Designing a minibinder against a GrpB family protein

The target was a GrpB family protein, or possibly one domain of it, from an unclassified Glutamicibacter. Its site combined a helical surface of nonpolar and charged side chains with neighbouring loops.

Target sequence: MPSEWFDKPGGEPVELYESDPLWPLIAAEWTNRIQSNILPTLARVEHVGSTSIPGLIAKPVLDLQIAVPDLNDEAAYRTGLESLGLVLRQREPDHRFFRPPAGEPRLVHVHVCEQ

Starting binder, 90 residues: MTEEEILEKHLKKLFENPDKMSNMQVTTQALVIFAIISMIPTKKNAKKYKKDLKKVKKILKKYKKMSKSELKYYLNRIDEIIEELDELLQ

Predicted structure:
């Protein structure tokens, strides 16, 4: 399956910030919410990307990687992620990309991949 | 801006008019508040943070755009943080 985008890529100002010790803590709250409440038996959740690297200048976006047993079984994870206010924005053969819709705080990006 | 100043900004936003906020806006504020309070508690500020969290709890209980499962998650998380603050106060 070729890459599909369901909205325009980007659409936010790109600005780099000094590393913030709050980034891993906020990511941990999101990870716990997903892992313990939304997808408790289905998935493993990890904070990834540049905000997960201490000391690294980064765009202030928390990238969460969610590993599921079967990426093509979207029903298993999509409804749960949508219940958080996230929307499927890109589908690729080995990846699904979720983020908040326009007009909402876009602090978190979610990347679903196969285990 | 200090972590305490950031906390006060997020508390003020949540306290002013949560009924006009979307679910994502309310839950984002709550999760940031939890993260900050978990990072910086001392005996000196623990009583204040406990009071702040009790107020957040009341607001979330009245918030109409949250499912019962979501509310239970946040209330349990608040109780966990309050227990940690209580340990500092002993």
């Amino acid at each position: 399956m070729p890459s599909e985008w369901f909205d325009k890529p980007g659409g936010e100002p790109v600005e780099l910030y000094e590393s913030d010790p709050l980034w891993p803590l906020i990511a941990a709250e999101w990870t716990n919410r997903i892992q313990s409440n939304i997808l408790p038996t289905l998935a493993r959740v990890e904070h990834v990307g540049s905000t997960s690297i201490p000391g690294l200048i980064a765009k202030p976006v928390l990238d969460l990687q969610i590993a599921v047993p079967d990426l093509n079984d979207e029903a298993a994870y999509r409804t749960g992620l949508e219940s958080l206010g996230l929307v499927l924005r890109q589908r690729e053969p080995d990846h699904r990309f979720f983020r908040p819709p326009a007009g909402e705080p876009r602090l978190v990006h979610v990347h679903v991949c196969e285990q | 801006m200090t972590e305490e100043e950031i906390l006060e900004k997020h508390l003020k936003k949540l306290f002013e008019n949560p009924d006009k906020m979307s679910n994502m806006q309310v839950t984002t504020q709550a999760l940031v508040i939890f993260a900050i309070i978990s990072m910086i508690p001392t005996k000196k500020n623990a009583k204040k943070y406990k009071k702040d969290l009790k107020k957040v709890k009341k607001i979330l209980k009245k918030y109409k755009k949250m499912s019962k499962s979501e509310l239970k998650y946040y209330l349990n998380r608040i109780d966990e943080i309050i227990e940690e603050l209580d340990e500092l106060l002993q």

Binder helix 2 lay along target L22, L25, I26, E29 and W30 and reached the loop around P105, while helix 4 faced target E29, N32 and R33. All structures and outcomes here are model predictions, and experiments might show otherwise. Each step made replacements in the parent sequence, the best binder up to then, and was compared with it.

1. M39Y replaced a helix 2 methionine that rested against target P21, L22 and L25. Predicted binding was stronger, and the variant became the parent sequence. The tyrosine packed on target L25, while binder Y73 traded contact with target N37 for S36. A rigid ring may suit this nonpolar patch better than a flexible chain.

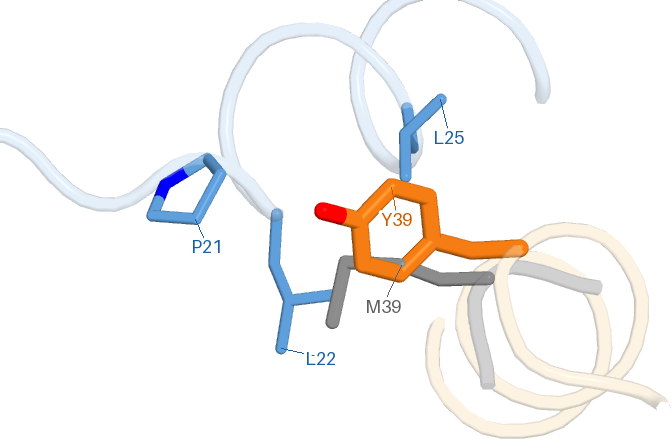
M39Y beside target P21, L22 and L25, with the old side chain gray, the new one orange and target residues blue. Throughout, dashed lines are the polar contacts of just the one model drawn; the text counts only contacts that most of the models share.

2. L31I changed a helix 2 leucine lying against target E29 and W30. The replacement was predicted to be neutral and was not kept. Isoleucine held both contacts and added target R33, suggesting that either nonpolar shape fitted.

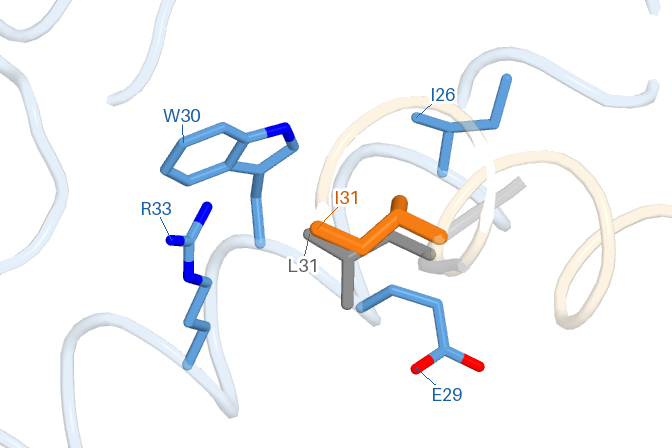
L31I with target I26, E29, W30 and R33.

3. E3Y/S22R/L31K altered a helix 1 glutamate grazing target P21 and L22, a loop serine hydrogen-bonded to target E104, and the leucine against target E29 and W30. Predicted binding was far weaker, with no reliable pose. A charge beside target W30 may have been costly, but the three effects could not be separated.

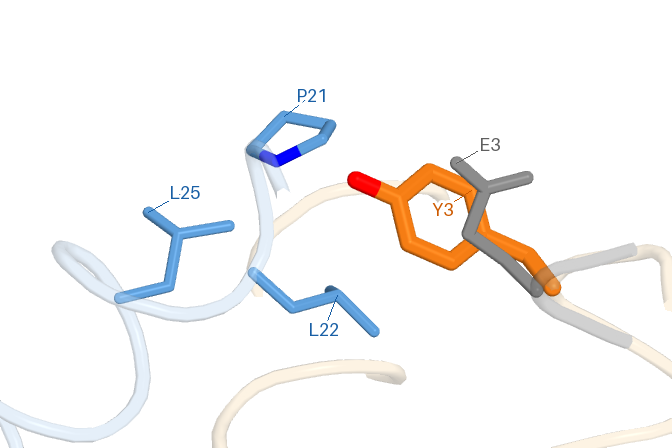
E3Y overlaid on the parent pose, near target P21, L22 and L25.

4. S22R/L31H/F34R changed the same serine and leucine, plus a helix 2 phenylalanine resting on target E29. The set was predicted to impair binding severely, and the model could not place the binder with confidence. Both arginines had glutamates nearby, but any attraction perhaps failed to repay the lost nonpolar packing.

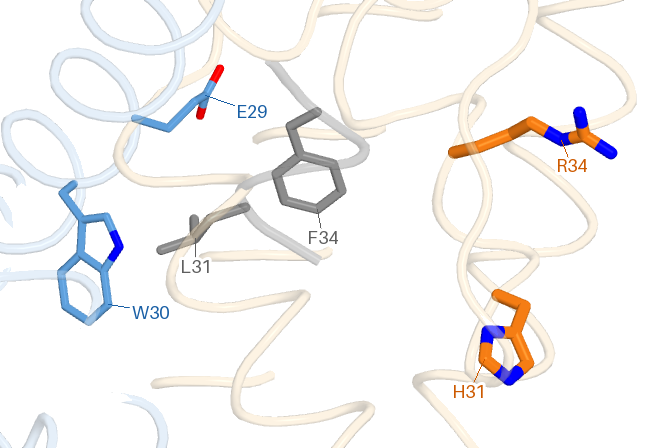
L31H and F34R overlaid on the parent pose, with target E29 and W30.

5. F34H alone replaced the ring lying on target E29. By the model, this variant was much less likely to bind, and its position was uncertain. Histidine is smaller and more polar, so phenylalanine probably mattered as a cover for the carbon portion of that glutamate.

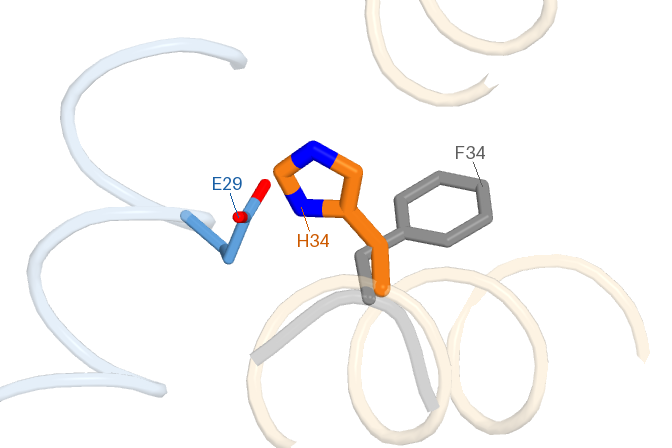
F34H overlaid on the parent pose, beside target E29.

6. E3Y/Y39W/E70Y changed the glutamate skimming target P21 and L22, the tyrosine on target L25, and a helix 4 glutamate then only brushing target R33. The trio was expected to hurt badly, and no dependable complex emerged. Three larger rings may have crowded the interface, though none could be blamed individually.

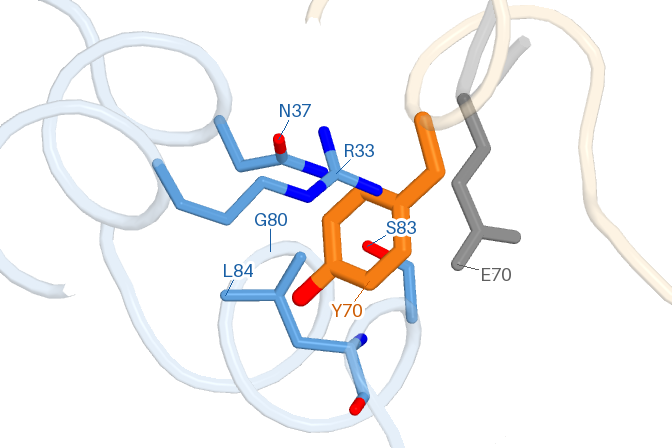
E70Y overlaid on the parent pose, among target R33, N37, G80, S83 and L84.

7. Y39H/E70L/R77Q replaced the tyrosine on target L25, the glutamate near target R33, and a helix 4 arginine salt-bridged to target E29. The combination was predicted to be strongly deleterious, leaving the binding mode unresolved. Removing two charges complementary to the target was one plausible cause, and the more polar ring at 39 another.

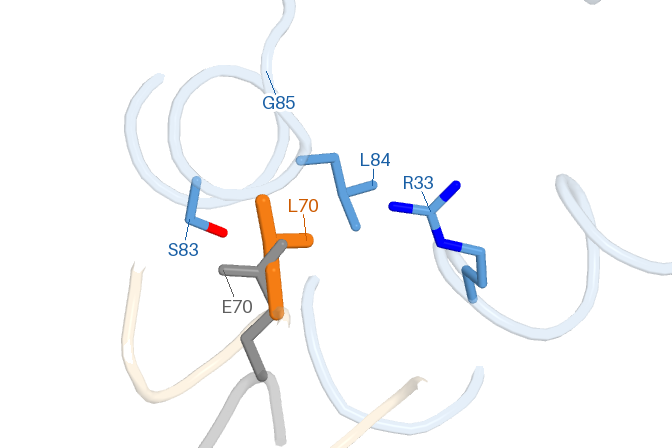
E70L with target R33, S83, L84 and G85.

8. S22W exchanged the loop serine that hydrogen-bonded to target E104. Predicted binding became much weaker, and no trustworthy pose remained. Losing the hydroxyl, adding bulk or disturbing the loop could each explain this, and might also have contributed when arginine stood here in steps 3 and 4.

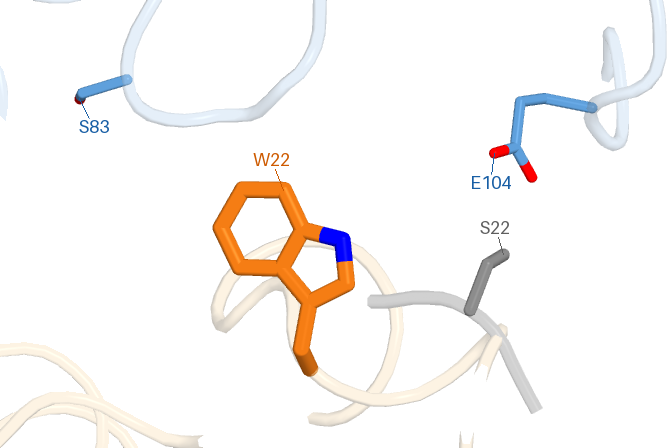
S22W overlaid on the parent pose, near target S83 and E104.

9. H10A/M24E/A35V altered a helix 1 histidine without lasting target contact and two helix 2 residues. M24 nestled among target W30, G85, P100, E104 and P105, and A35 sat against target L25 and I26. The model rated binding far less likely and settled on no clear arrangement. A negative charge in a largely nonpolar pocket beside target E104 was a suspect, but was not tested alone.

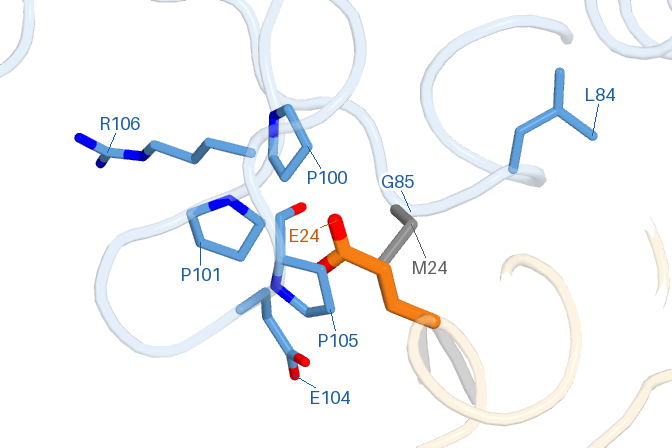
M24E overlaid on the parent pose, with target residues including G85, P100, E104 and P105.

10. S22Q/L31Q/A35L replaced the serine bonded to target E104, the leucine on target E29 and W30, and the alanine on target L25 and I26. Together they were predicted to impair binding greatly, and the pose was unreliable. Added polarity at 31 or added bulk at 22 or 35 may have been responsible.

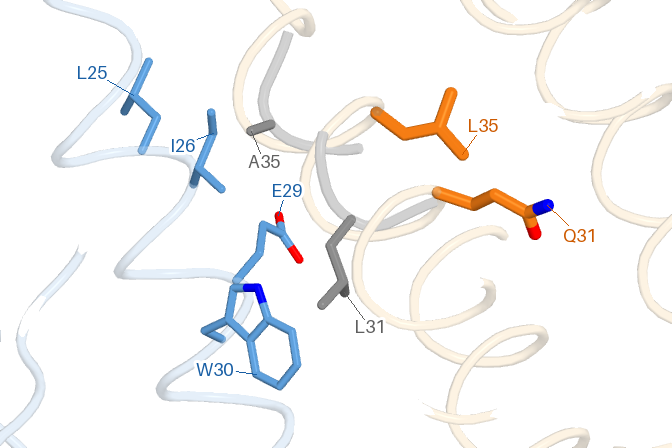
L31Q and A35L overlaid on the parent pose, with target L25, I26, E29 and W30.

11. S22K/Y39H/E70V changed the binder's contacts with target E104, L25 and R33, respectively. Predicted binding was again far weaker, without a credible placement. Lysine could in principle pair with target E104, yet every variant lacking the serine had fared poorly. The other two replacements left the cause open.

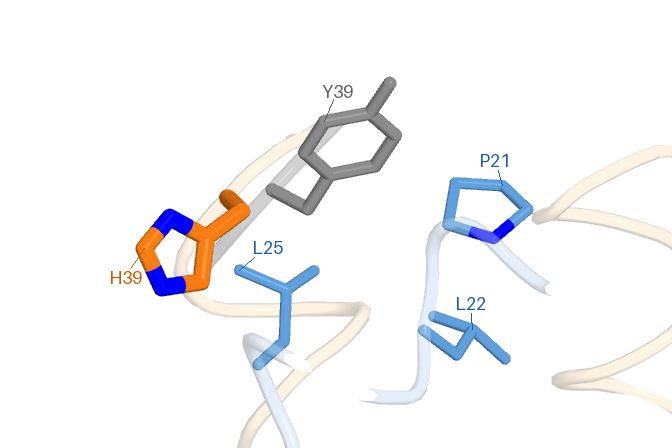
Y39H beside target P21, L22 and L25.

12. V32A trimmed a helix 2 valine that pressed on target I26. It was predicted to be beneficial and entered the parent sequence. Alanine only grazed target I26, but binder T27 gained contact with target W30, and binder L31 with target R33. The helix may have settled slightly differently, or benefited from alanine's preference for helices.

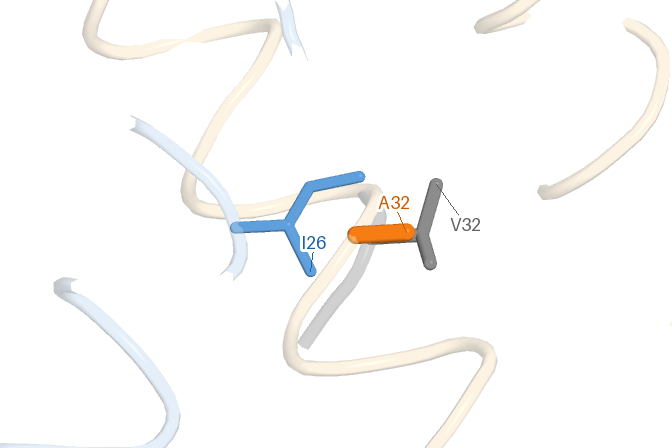
V32A next to target I26.

13. E3Y/T28F/R77H replaced the glutamate now resting on target L22, a helix 2 threonine lightly touching target W30, P105 and L107, and the arginine paired with target E29. The set was expected to hurt considerably. Even so, Y3 packed on target P21 and L22, F28 on target W30, P105, L107 and V108, and H77 touched and hydrogen-bonded to target E29. These gains did not explain the result, although losing the salt bridge may have outweighed them.

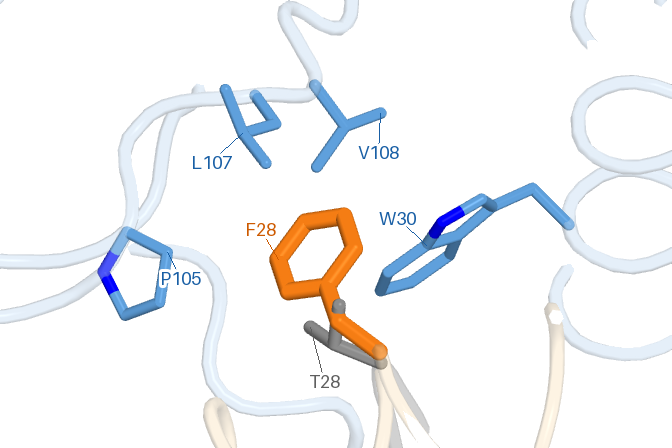
T28F among target W30, P105, L107 and V108.

14. Q25H/A32V/I36L changed three helix 2 residues: the glutamine on target P105, the alanine just reaching target I26, and the isoleucine on target L22. The variant was much less likely to bind, by the model, and had no well-defined pose. Since valine at 32 had been tolerated earlier, Q25H or I36L probably contributed.

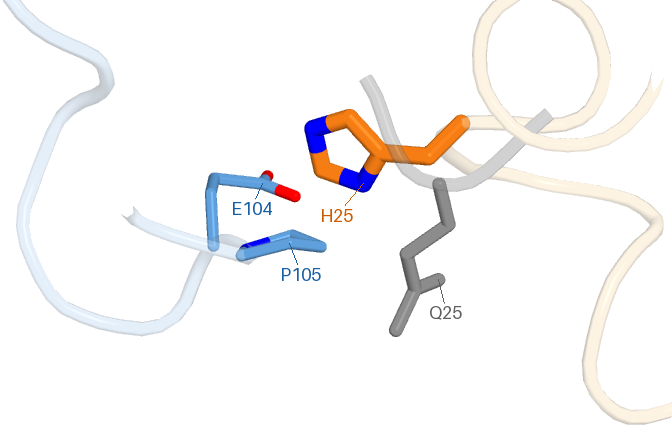
Q25H overlaid on the parent pose, near target E104 and P105.

15. A35V alone enlarged the alanine tucked against target L25 and I26. It was predicted to be highly deleterious, and no convincing complex formed. The gap probably had room for little more than a methyl group, which would also fit the valine and leucine variants of steps 9 and 10.

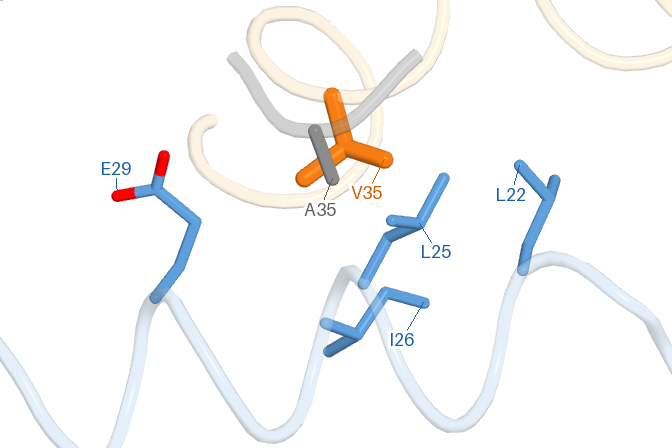
A35V with target L22, L25, I26 and E29.

16. A32I/S38K/Y74F replaced the alanine near target I26, a helix 2 serine skimming target E29, and a helix 4 tyrosine that lay on and hydrogen-bonded to target R33. The set was predicted to improve binding and was kept. I32 packed on target I26, K38 only brushed target E29, and F74 stayed on target R33 without the hydrogen bond. Binder Y73 regained a hydrogen bond to target N32, while the contacts gained in step 12 disappeared. Fuller packing or the lysine's charge may have helped, but neither was isolated.

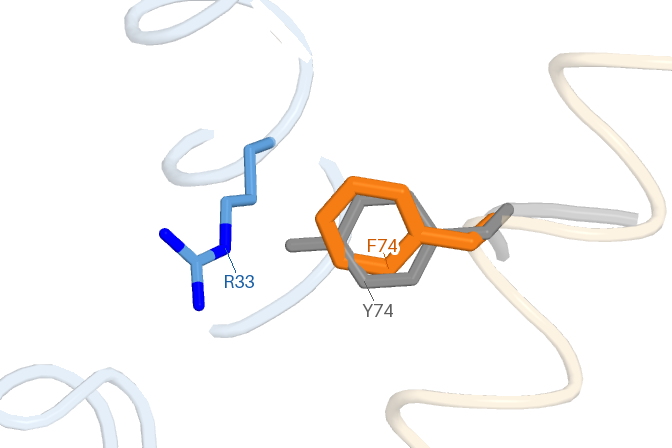
Y74F beside target R33.

The best design differed from the start by V32I/S38K/M39Y/Y74F. Its predicted binding was far stronger, and its interface was modelled with confidence.

Final binder: MTEEEILEKHLKKLFENPDKMSNMQVTTQALIIFAIIKYIPTKKNAKKYKKDLKKVKKILKKYKKMSKSELKYFLNRIDEIIEELDELLQ

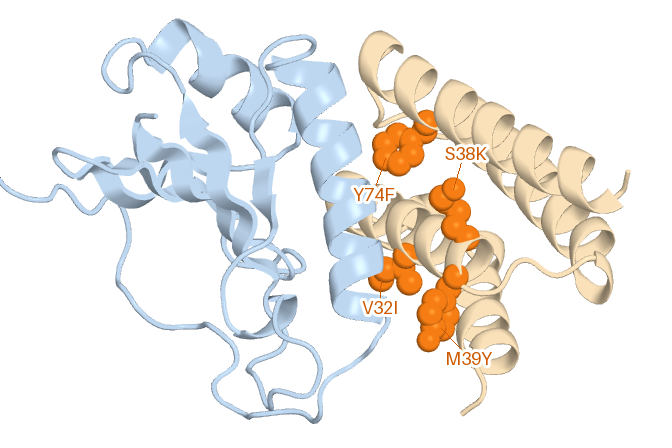
The final complex, with the target pale blue, the binder pale orange and side chains differing from the start as orange spheres.

The predictions favored a mostly nonpolar helix 2: leucine or isoleucine at 31 against target W30, phenylalanine at 34 over target E29, alanine at 35 against target L25 and I26, and tyrosine at 39 by target P21, L22 and L25. Position 32 accepted alanine, valine or isoleucine, with no simple size rule. Binder M24 and Q25 on the target P105 loop, and I36 on target L22, seemed worth retaining, though they were changed only in combinations.

Around this core, the favored design had a small hydrogen-bonding serine at 22 for target E104, salt bridges from binder E70 to target R33 and from binder R77 to target E29, and rings at 73 and 74 against target R33. The clearest things to avoid were tryptophan at 22, histidine at 34 and valine at 35. Polar residues at 31 and loss of R77 were also disfavored, on less direct evidence.